# Fitting a minibinder to the helical face of a DUF2383 protein

The binder covered a largely helical surface of its target, a DUF2383 domain-containing protein from Bacillota. One helical stretch displayed methionines, tryptophans and an isoleucine, with lysines alongside, and a neighbouring stretch offered a smaller patch of mixed polar and hydrophobic side chains. Nothing here was measured in a laboratory: the structures and the effect of every change were computed.

Target sequence: MAHTDTVELLRECDAGTKMAVASIAEVLDKVHDAKLKNLLTESKEQHEKLGNAAHSQLKTLGSNEKDPSRIAKSMSWMKTNWKLGMNDTDGTVADLMTDGCNMGVKSLNKYLNQYGGADNTAKGICKELIFAEDHLRMDLREYL

Starting binder sequence: NREEIRDYIIYLPLYLAFSEDEDEPIEAFEAFIEAMKNLSPEEKKAITDLFDELSEEAFELFN

A model of the two together, with the target as the first chain:
């Protein structure tokens, strides 16, 4: 059903932006290179804007936002602190963020296909998120 | 052994997700990290691989 697909796609986009924002925030104070810190800060702001757009659309549709799973957040936190605890370098940060981007692109494309009946506004937000993840992944390459 | 470490890594995120006192589980995991720094490179890689595998599964299953 087109309304259901629109709502579910927006909910997944909202959850994905919240996860991305939290993940970036977790590592920002551990980044050594100023350019890398700026890249991550800009990406965090972009995810916040896209999350706000998804949230606004959900409010218009009378639906509630979706928070990321507490279990997924906890596992991500554990992985992040393990890897940085073993090797506290910008290469480790880039590795962690690249993994997040790859998982994000994979999941957002699966949702876009699964919720193919979603309206153009919801699909547009999702596609902008996919682009944002791919763009960050490309910028991270020189720090791997 | 590897199975015991795998079980720990599986169940700790559940504990963290549902604990009312976030400081205690955070401190416990930080202590775990410090204790594991003495492992061989092969053992550290095995744990890293488990985190990579399980974090992807958790993300897909739970978001």

The 63-residue binder met this surface with three helices. The first lay against target residues R70 to M78, the second against W77 to M86, and the third ran past target W82, K79 and M75 toward M103 and K106. Each design below was made from the baseline, meaning the best design up to that point, and was compared with it.

## The tryptophan patch and its margins

The first design combined the binder replacements F29V and F51E, and its predicted affinity was far lower. Binder F29 had rested on target W77 and M78, while F51 had sat among target M75, M78, K79 and W82. The variant could not be placed reliably on the target. Shrinking one ring to valine and putting a charge into a mostly hydrophobic site could both have been costly, but their effects were not separated.

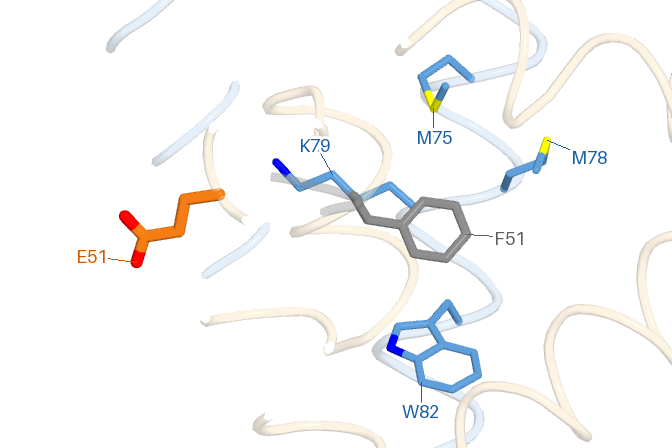
Binder F51E near target M75, M78, K79 and W82, with the variant laid onto the earlier pose, the old side chain in gray, the new one in orange and target residues in blue. Each close-up shows one of several predicted models, with close polar atoms joined by dashes; the description keeps to bonds found in a majority of the models.

Pairing I47V with F59W lowered predicted affinity. In the baseline, binder I47 touched target W82, and binder F59 lay against target M103 and S107. The new binding arrangement was uncertain. Valine may have fallen short of the tryptophan, or the larger ring at position 59 may have fitted poorly.

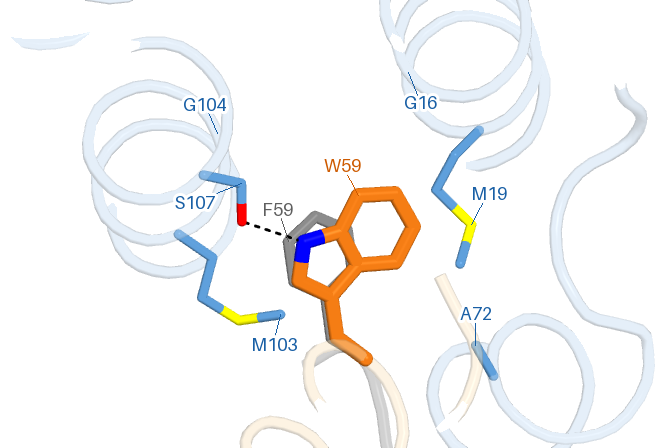
Binder F59W with target G16, M19, A72, M103, G104 and S107.

With I33V alone, predicted affinity was essentially unchanged. On the binder's second helix, I33 had contacted target N81, W82 and G85, and valine kept W82 and G85. Elsewhere, binder K37 reached target G85 and binder N63 gained a backbone hydrogen bond to target Y111, while binder E56 lost target M103. The extra methyl group of isoleucine seemed dispensable, but the replacement was not kept.

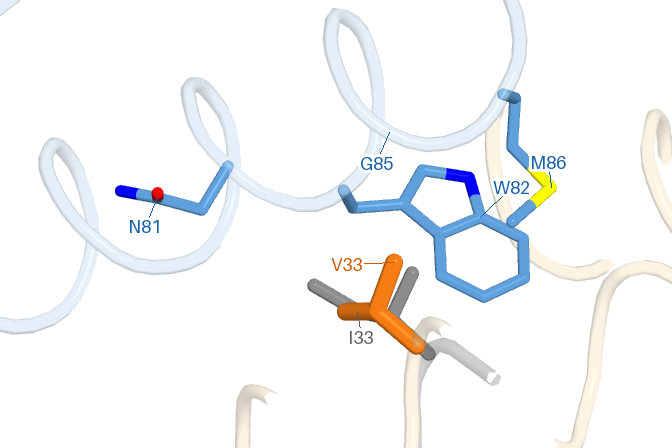
Binder I33V beside target N81, W82, G85 and M86.

The single replacement L16Y gave a lower predicted affinity. The leucine, on the binder's first helix, had nestled against target S74, W77 and M78, and no dependable complex emerged with tyrosine. A rigid ring tipped with a hydroxyl was perhaps the wrong shape for that space.

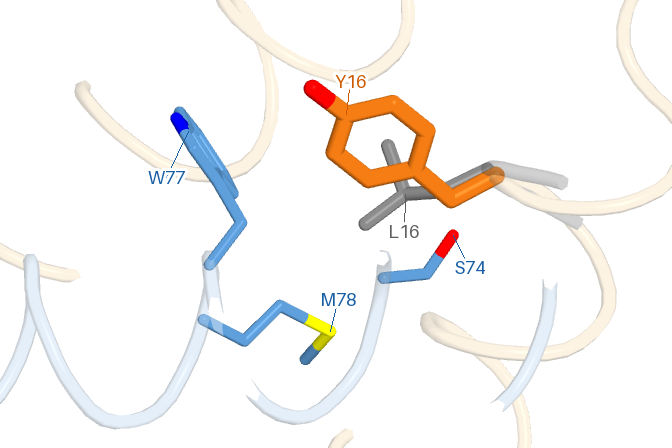
Binder L16Y facing target S74, W77 and M78.

When I47F and D52Y were introduced together, predicted affinity fell sharply. Binder D52 had formed salt bridges with target K79 and K83, although it also lay near the like-charged target D99. Tyrosine gave up that negative charge, and phenylalanine added bulk where binder I47 had met target W82. Either could have been responsible, and the modelled complex was too uncertain to say which.

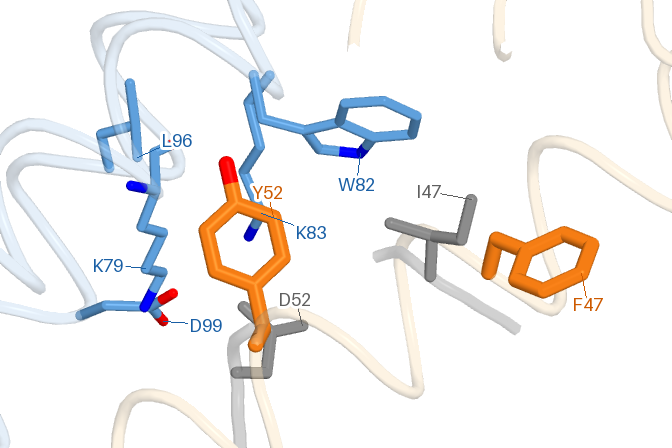
Binder D52Y and I47F, laid onto the earlier pose, with target K79, W82, K83, L96 and D99.

## Along the target's methionine-rich helix

A design carrying A17K and S55G had much lower predicted affinity. Binder A17 had fitted against target R70 and I71, with a backbone hydrogen bond to R70, and binder S55 had hydrogen-bonded to target K79. No trustworthy new contacts could be read. Lysine plausibly brought bulk and positive charge too near the arginine, while glycine removed a hydroxyl and may have loosened the third helix.

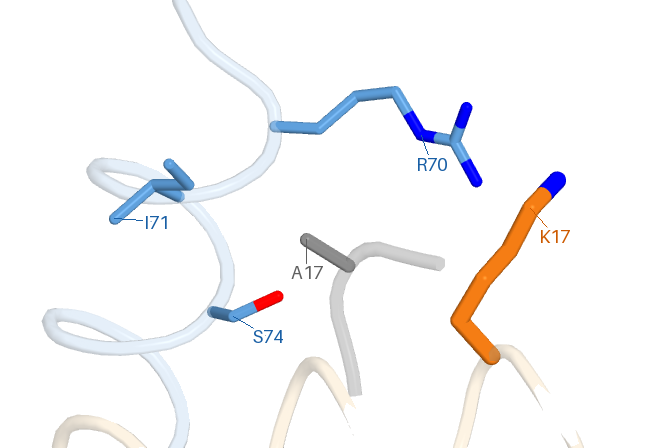
Binder A17K, laid onto the earlier pose, with target R70, I71 and S74.

Predicted affinity was also far lower for L16A with F51Y. Both original binder residues had touched target M78, with L16 also meeting target W77 and F51 also meeting target W82. The variant's position on the target was unresolved. Alanine removed most of a hydrophobic side chain, and tyrosine added a hydroxyl that may have lacked a partner, so neither could be blamed alone.

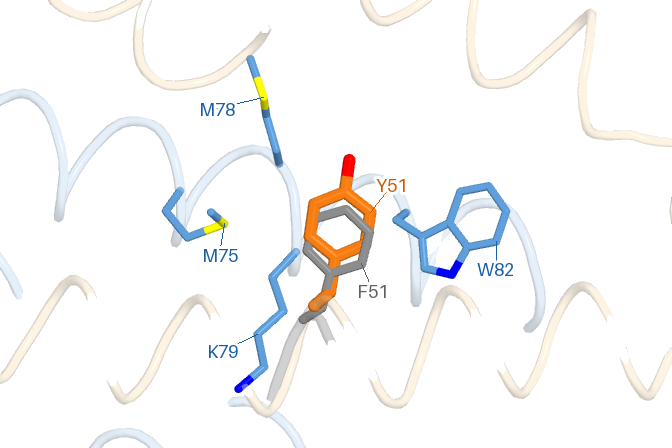
Binder F51Y among target M75, M78, K79 and W82.

F32M, made by itself, reduced predicted affinity. Binder F32 had been part of a cluster around target W82, along with binder I33, M36, I47 and F51. The methionine version yielded no reliable structure of the complex. Since methionine is also hydrophobic, the loss suggested that the flat ring mattered, either against the tryptophan or within the binder's own fold.

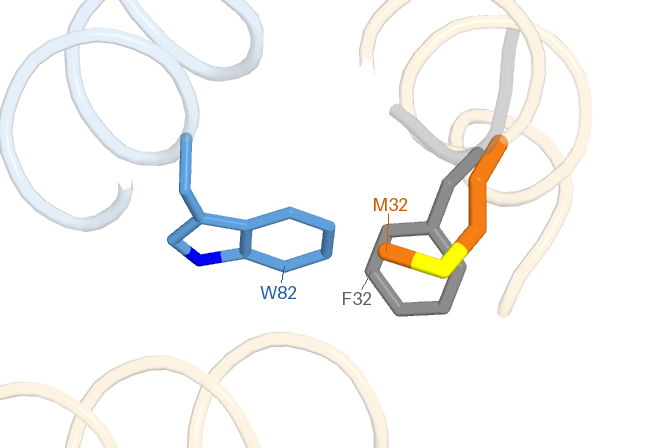
Binder F32M next to target W82.

The lone replacement F51H left predicted affinity far below the baseline. Phenylalanine had spanned target M75, M78, K79 and W82, whereas the contacts of histidine could not be established. Histidine retains a ring but is smaller and more polar, so this site appeared to need a large nonpolar surface. That reading also fitted the designs containing glutamate or tyrosine here.

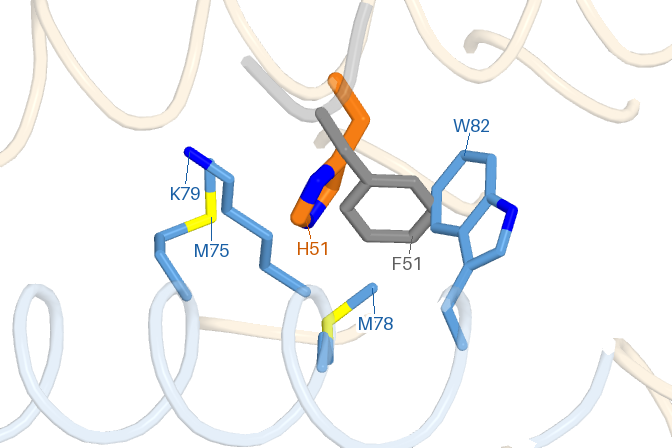
Binder F51H with target M75, M78, K79 and W82.

Combining I9V and L16I brought a large drop in predicted affinity. Binder I9 had only grazed target M75 and M78, while L16 had sat against target S74, W77 and M78. The variant had no well-defined placement. Isoleucine branches closer to the backbone than leucine, which may have spoiled the fit at position 16, although a cost from the shorter valine could not be excluded.

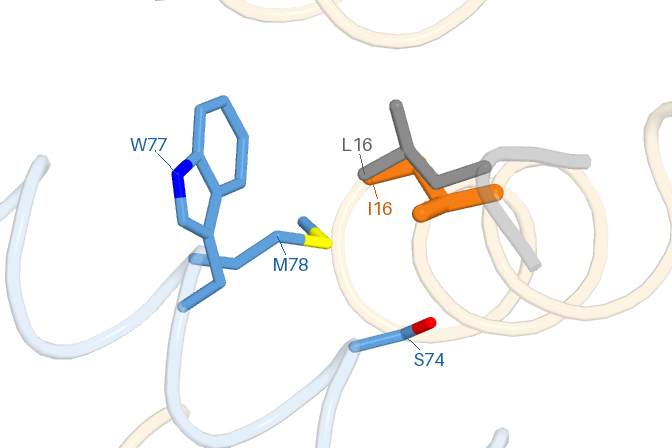
Binder L16I beside target S74, W77 and M78.

## The lysine flank and the adjoining hydrophobic patch

E56Y made no appreciable difference to predicted affinity. Binder E56 had leaned on target M103 and formed a salt bridge with target K106. Tyrosine exchanged these for a hydrogen bond to the same lysine, which suggested that a negative charge was not essential at this position. The starting sequence remained the baseline.

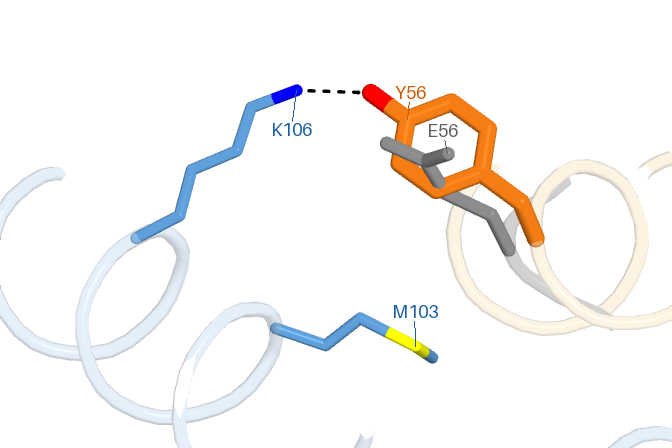
Binder E56Y near target M103 and K106.

With L16M and S55N together, predicted affinity was higher. Binder M16 retained the contacts of leucine with target S74, W77 and M78, its flexible, unbranched chain apparently suiting the space. Binder N55 gave up the serine's hydrogen bond to target K79, but it lay against target M75 and K79 and hydrogen-bonded to the backbone of target S76. That broader engagement was a plausible source of the gain, though neither replacement was tested alone. Both entered the baseline.

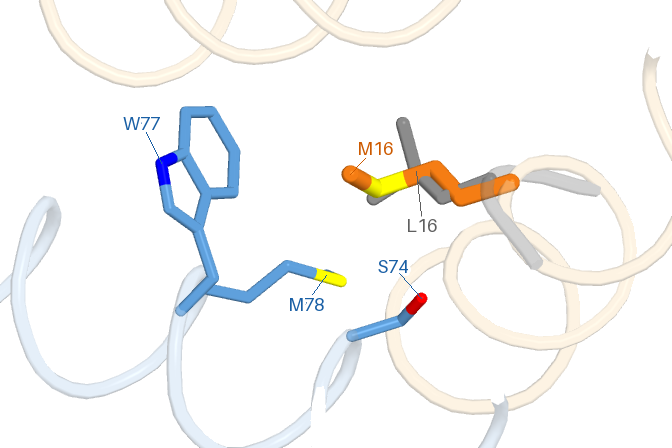
Binder L16M with target S74, W77 and M78.

On this new baseline, F29L made predicted affinity much lower. The binder phenylalanine had covered target W77 and M78, and with leucine the complex could no longer be modelled with confidence. As in the earlier design containing valine here, hydrophobic character remained but the ring was gone. A broad aromatic face was probably what this site needed.

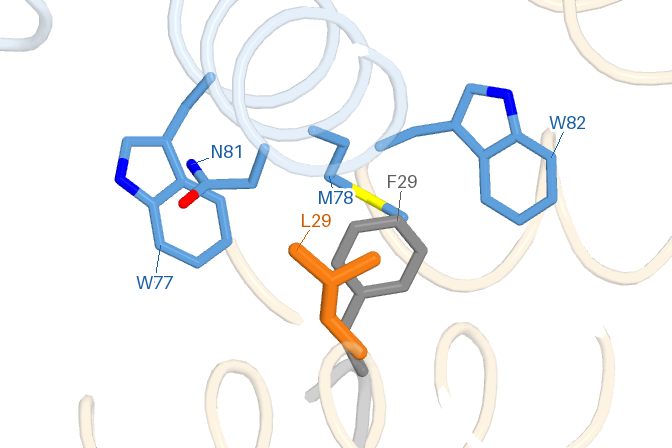
Binder F29L among target W77, M78, N81 and W82.

Lower predicted affinity followed from I26A combined with N55H. Binder A26 still touched target W77, as isoleucine had. Binder H55 contacted target M75, S76, K79 and M103, but its hydrogen bond went to K79 instead of the S76 backbone. Binder M16 lost target S74 and binder E56 lost target M103, while binder N63 gained a hydrogen bond to the backbone of target S69. This design alone could not show which replacement was at fault.

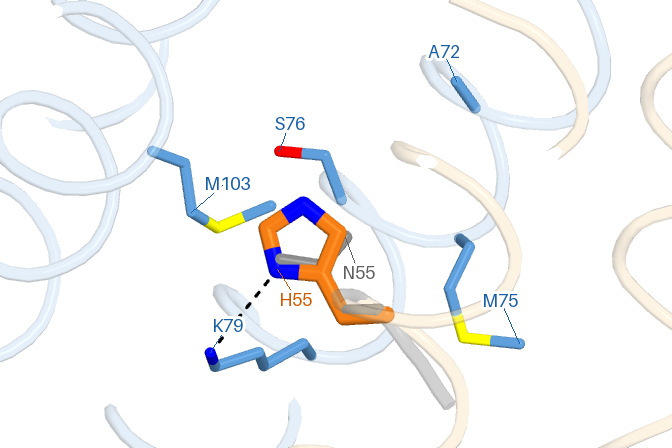
Binder N55H with target A72, M75, S76, K79 and M103.

## Beneath the binder's first helix

For L12I, predicted affinity came out below the baseline. Both leucine and isoleucine touched target M78, but binder M16 lost its own contact with that methionine, and binder F51 lost target M75. Moving the side-chain branch seemed to have disturbed the surrounding packing, an effect that would have been missed by inspecting only the replaced residue.

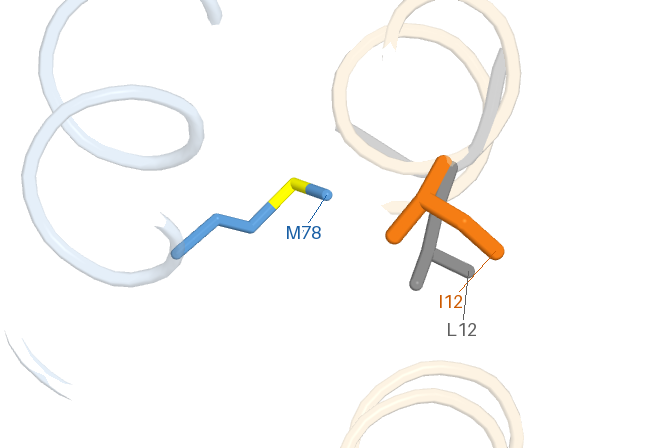
Binder L12I next to target M78.

The replacement P13M produced a far higher predicted affinity. Binder P13 had contacted target S74, M75 and M78, whereas methionine settled against target I71 and M75. Binder A17 gained a backbone hydrogen bond to target S74 and binder F29 reached target W82, although binder I33 and K37 lost target N81 and M86, respectively.

Proline lacks the backbone amide hydrogen that a helix uses for its internal hydrogen bonds. Removing it may have let the first helix sit better, and methionine also supplied a longer hydrophobic side chain. P13M was carried forward.

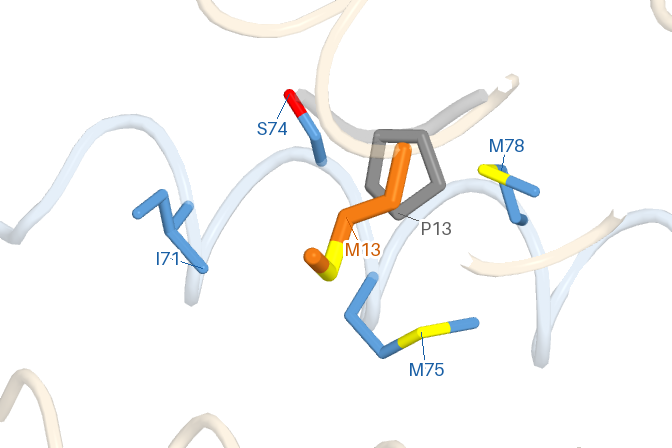
Binder P13M among target I71, S74, M75 and M78.

## Beneath the binder's third helix

A design joining F59L to E60D was far lower in predicted affinity. Binder L59 kept the contact that phenylalanine had made with target M103 but lost target S107. Binder E60 had formed a salt bridge with target K106, while D60 found no consistent partner. Both side chains had become shorter, so lost reach was a likely explanation, with the share of each unknown.

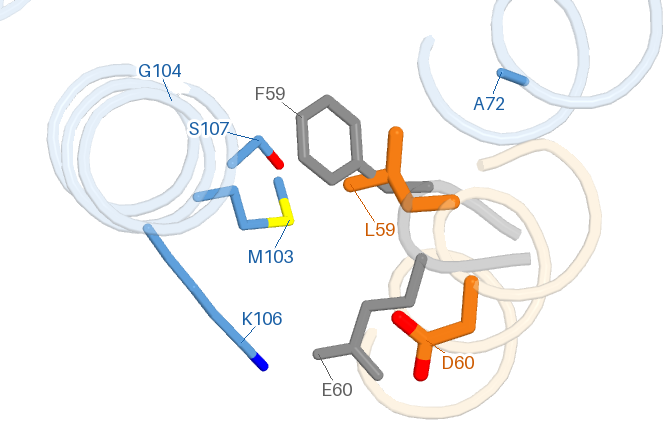
Binder F59L and E60D with target A72, M103, G104, K106 and S107.

Tried on its own, N55H lowered predicted affinity. Histidine again touched target M75, S76, K79 and M103, trading the asparagine's hydrogen bond to the S76 backbone for one to K79. Binder N63 also gained a backbone hydrogen bond to target Y111. Wider contact was thus no guarantee of improvement. The bond to the S76 backbone, which serine had also lacked, may have been the more valuable interaction.

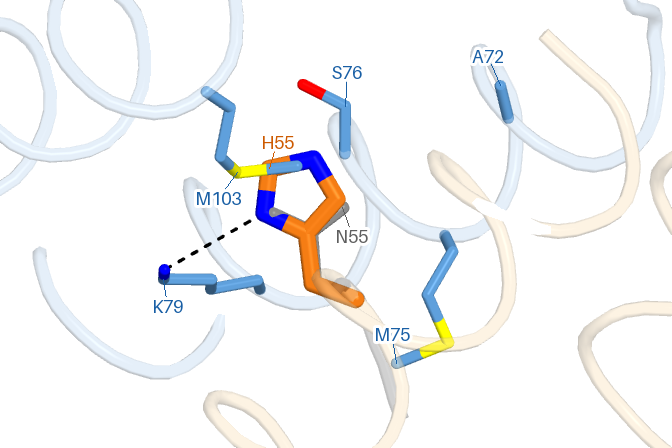
Binder N55H beside target A72, M75, S76, K79 and M103.

## The interface as a whole

The best design carried P13M, L16M and S55N. Its predicted affinity was far higher than that of the starting binder, and its interface was modelled with confidence.

Final binder sequence: NREEIRDYIIYLMLYMAFSEDEDEPIEAFEAFIEAMKNLSPEEKKAITDLFDELNEEAFELFN

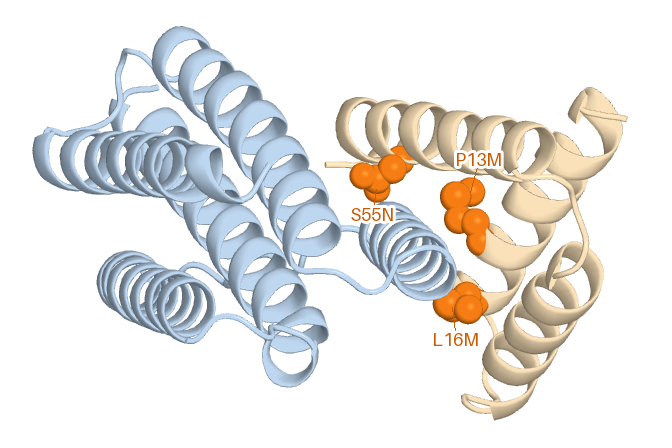
The whole final complex, with the target in pale blue, the binder in pale orange and the side chains changed by P13M, L16M and S55N as orange spheres.

The predictions favored a closely fitted hydrophobic surface over target I71, M75, W77, M78 and W82. Single replacements supported phenylalanine at binder positions 29 and 51 most strongly, and at 32 as well. On the first helix, methionine was much preferred to proline at 13, and leucine was preferred to isoleucine at 12. Position 16 accommodated leucine or methionine.

Around that centre, the predictions favored polar side chains that reached specific partners, notably asparagine at binder position 55 for the backbone of target S76. Paired replacements gave less direct reasons to keep a small A17, an aliphatic I47, the ring of F59, and the acidic D52 and E60 facing the target's lysines. Binder positions 33 and 56 tolerated valine and tyrosine, respectively.

The choices to avoid, by these predictions, were polar groups at binder position 51, loss of the ring at 29 or 32, tyrosine at 16 and histidine at 55. Even exchanges between similar hydrophobic residues often lowered predicted affinity, so this surface appeared to ask for the right side-chain shape as well as the right chemistry.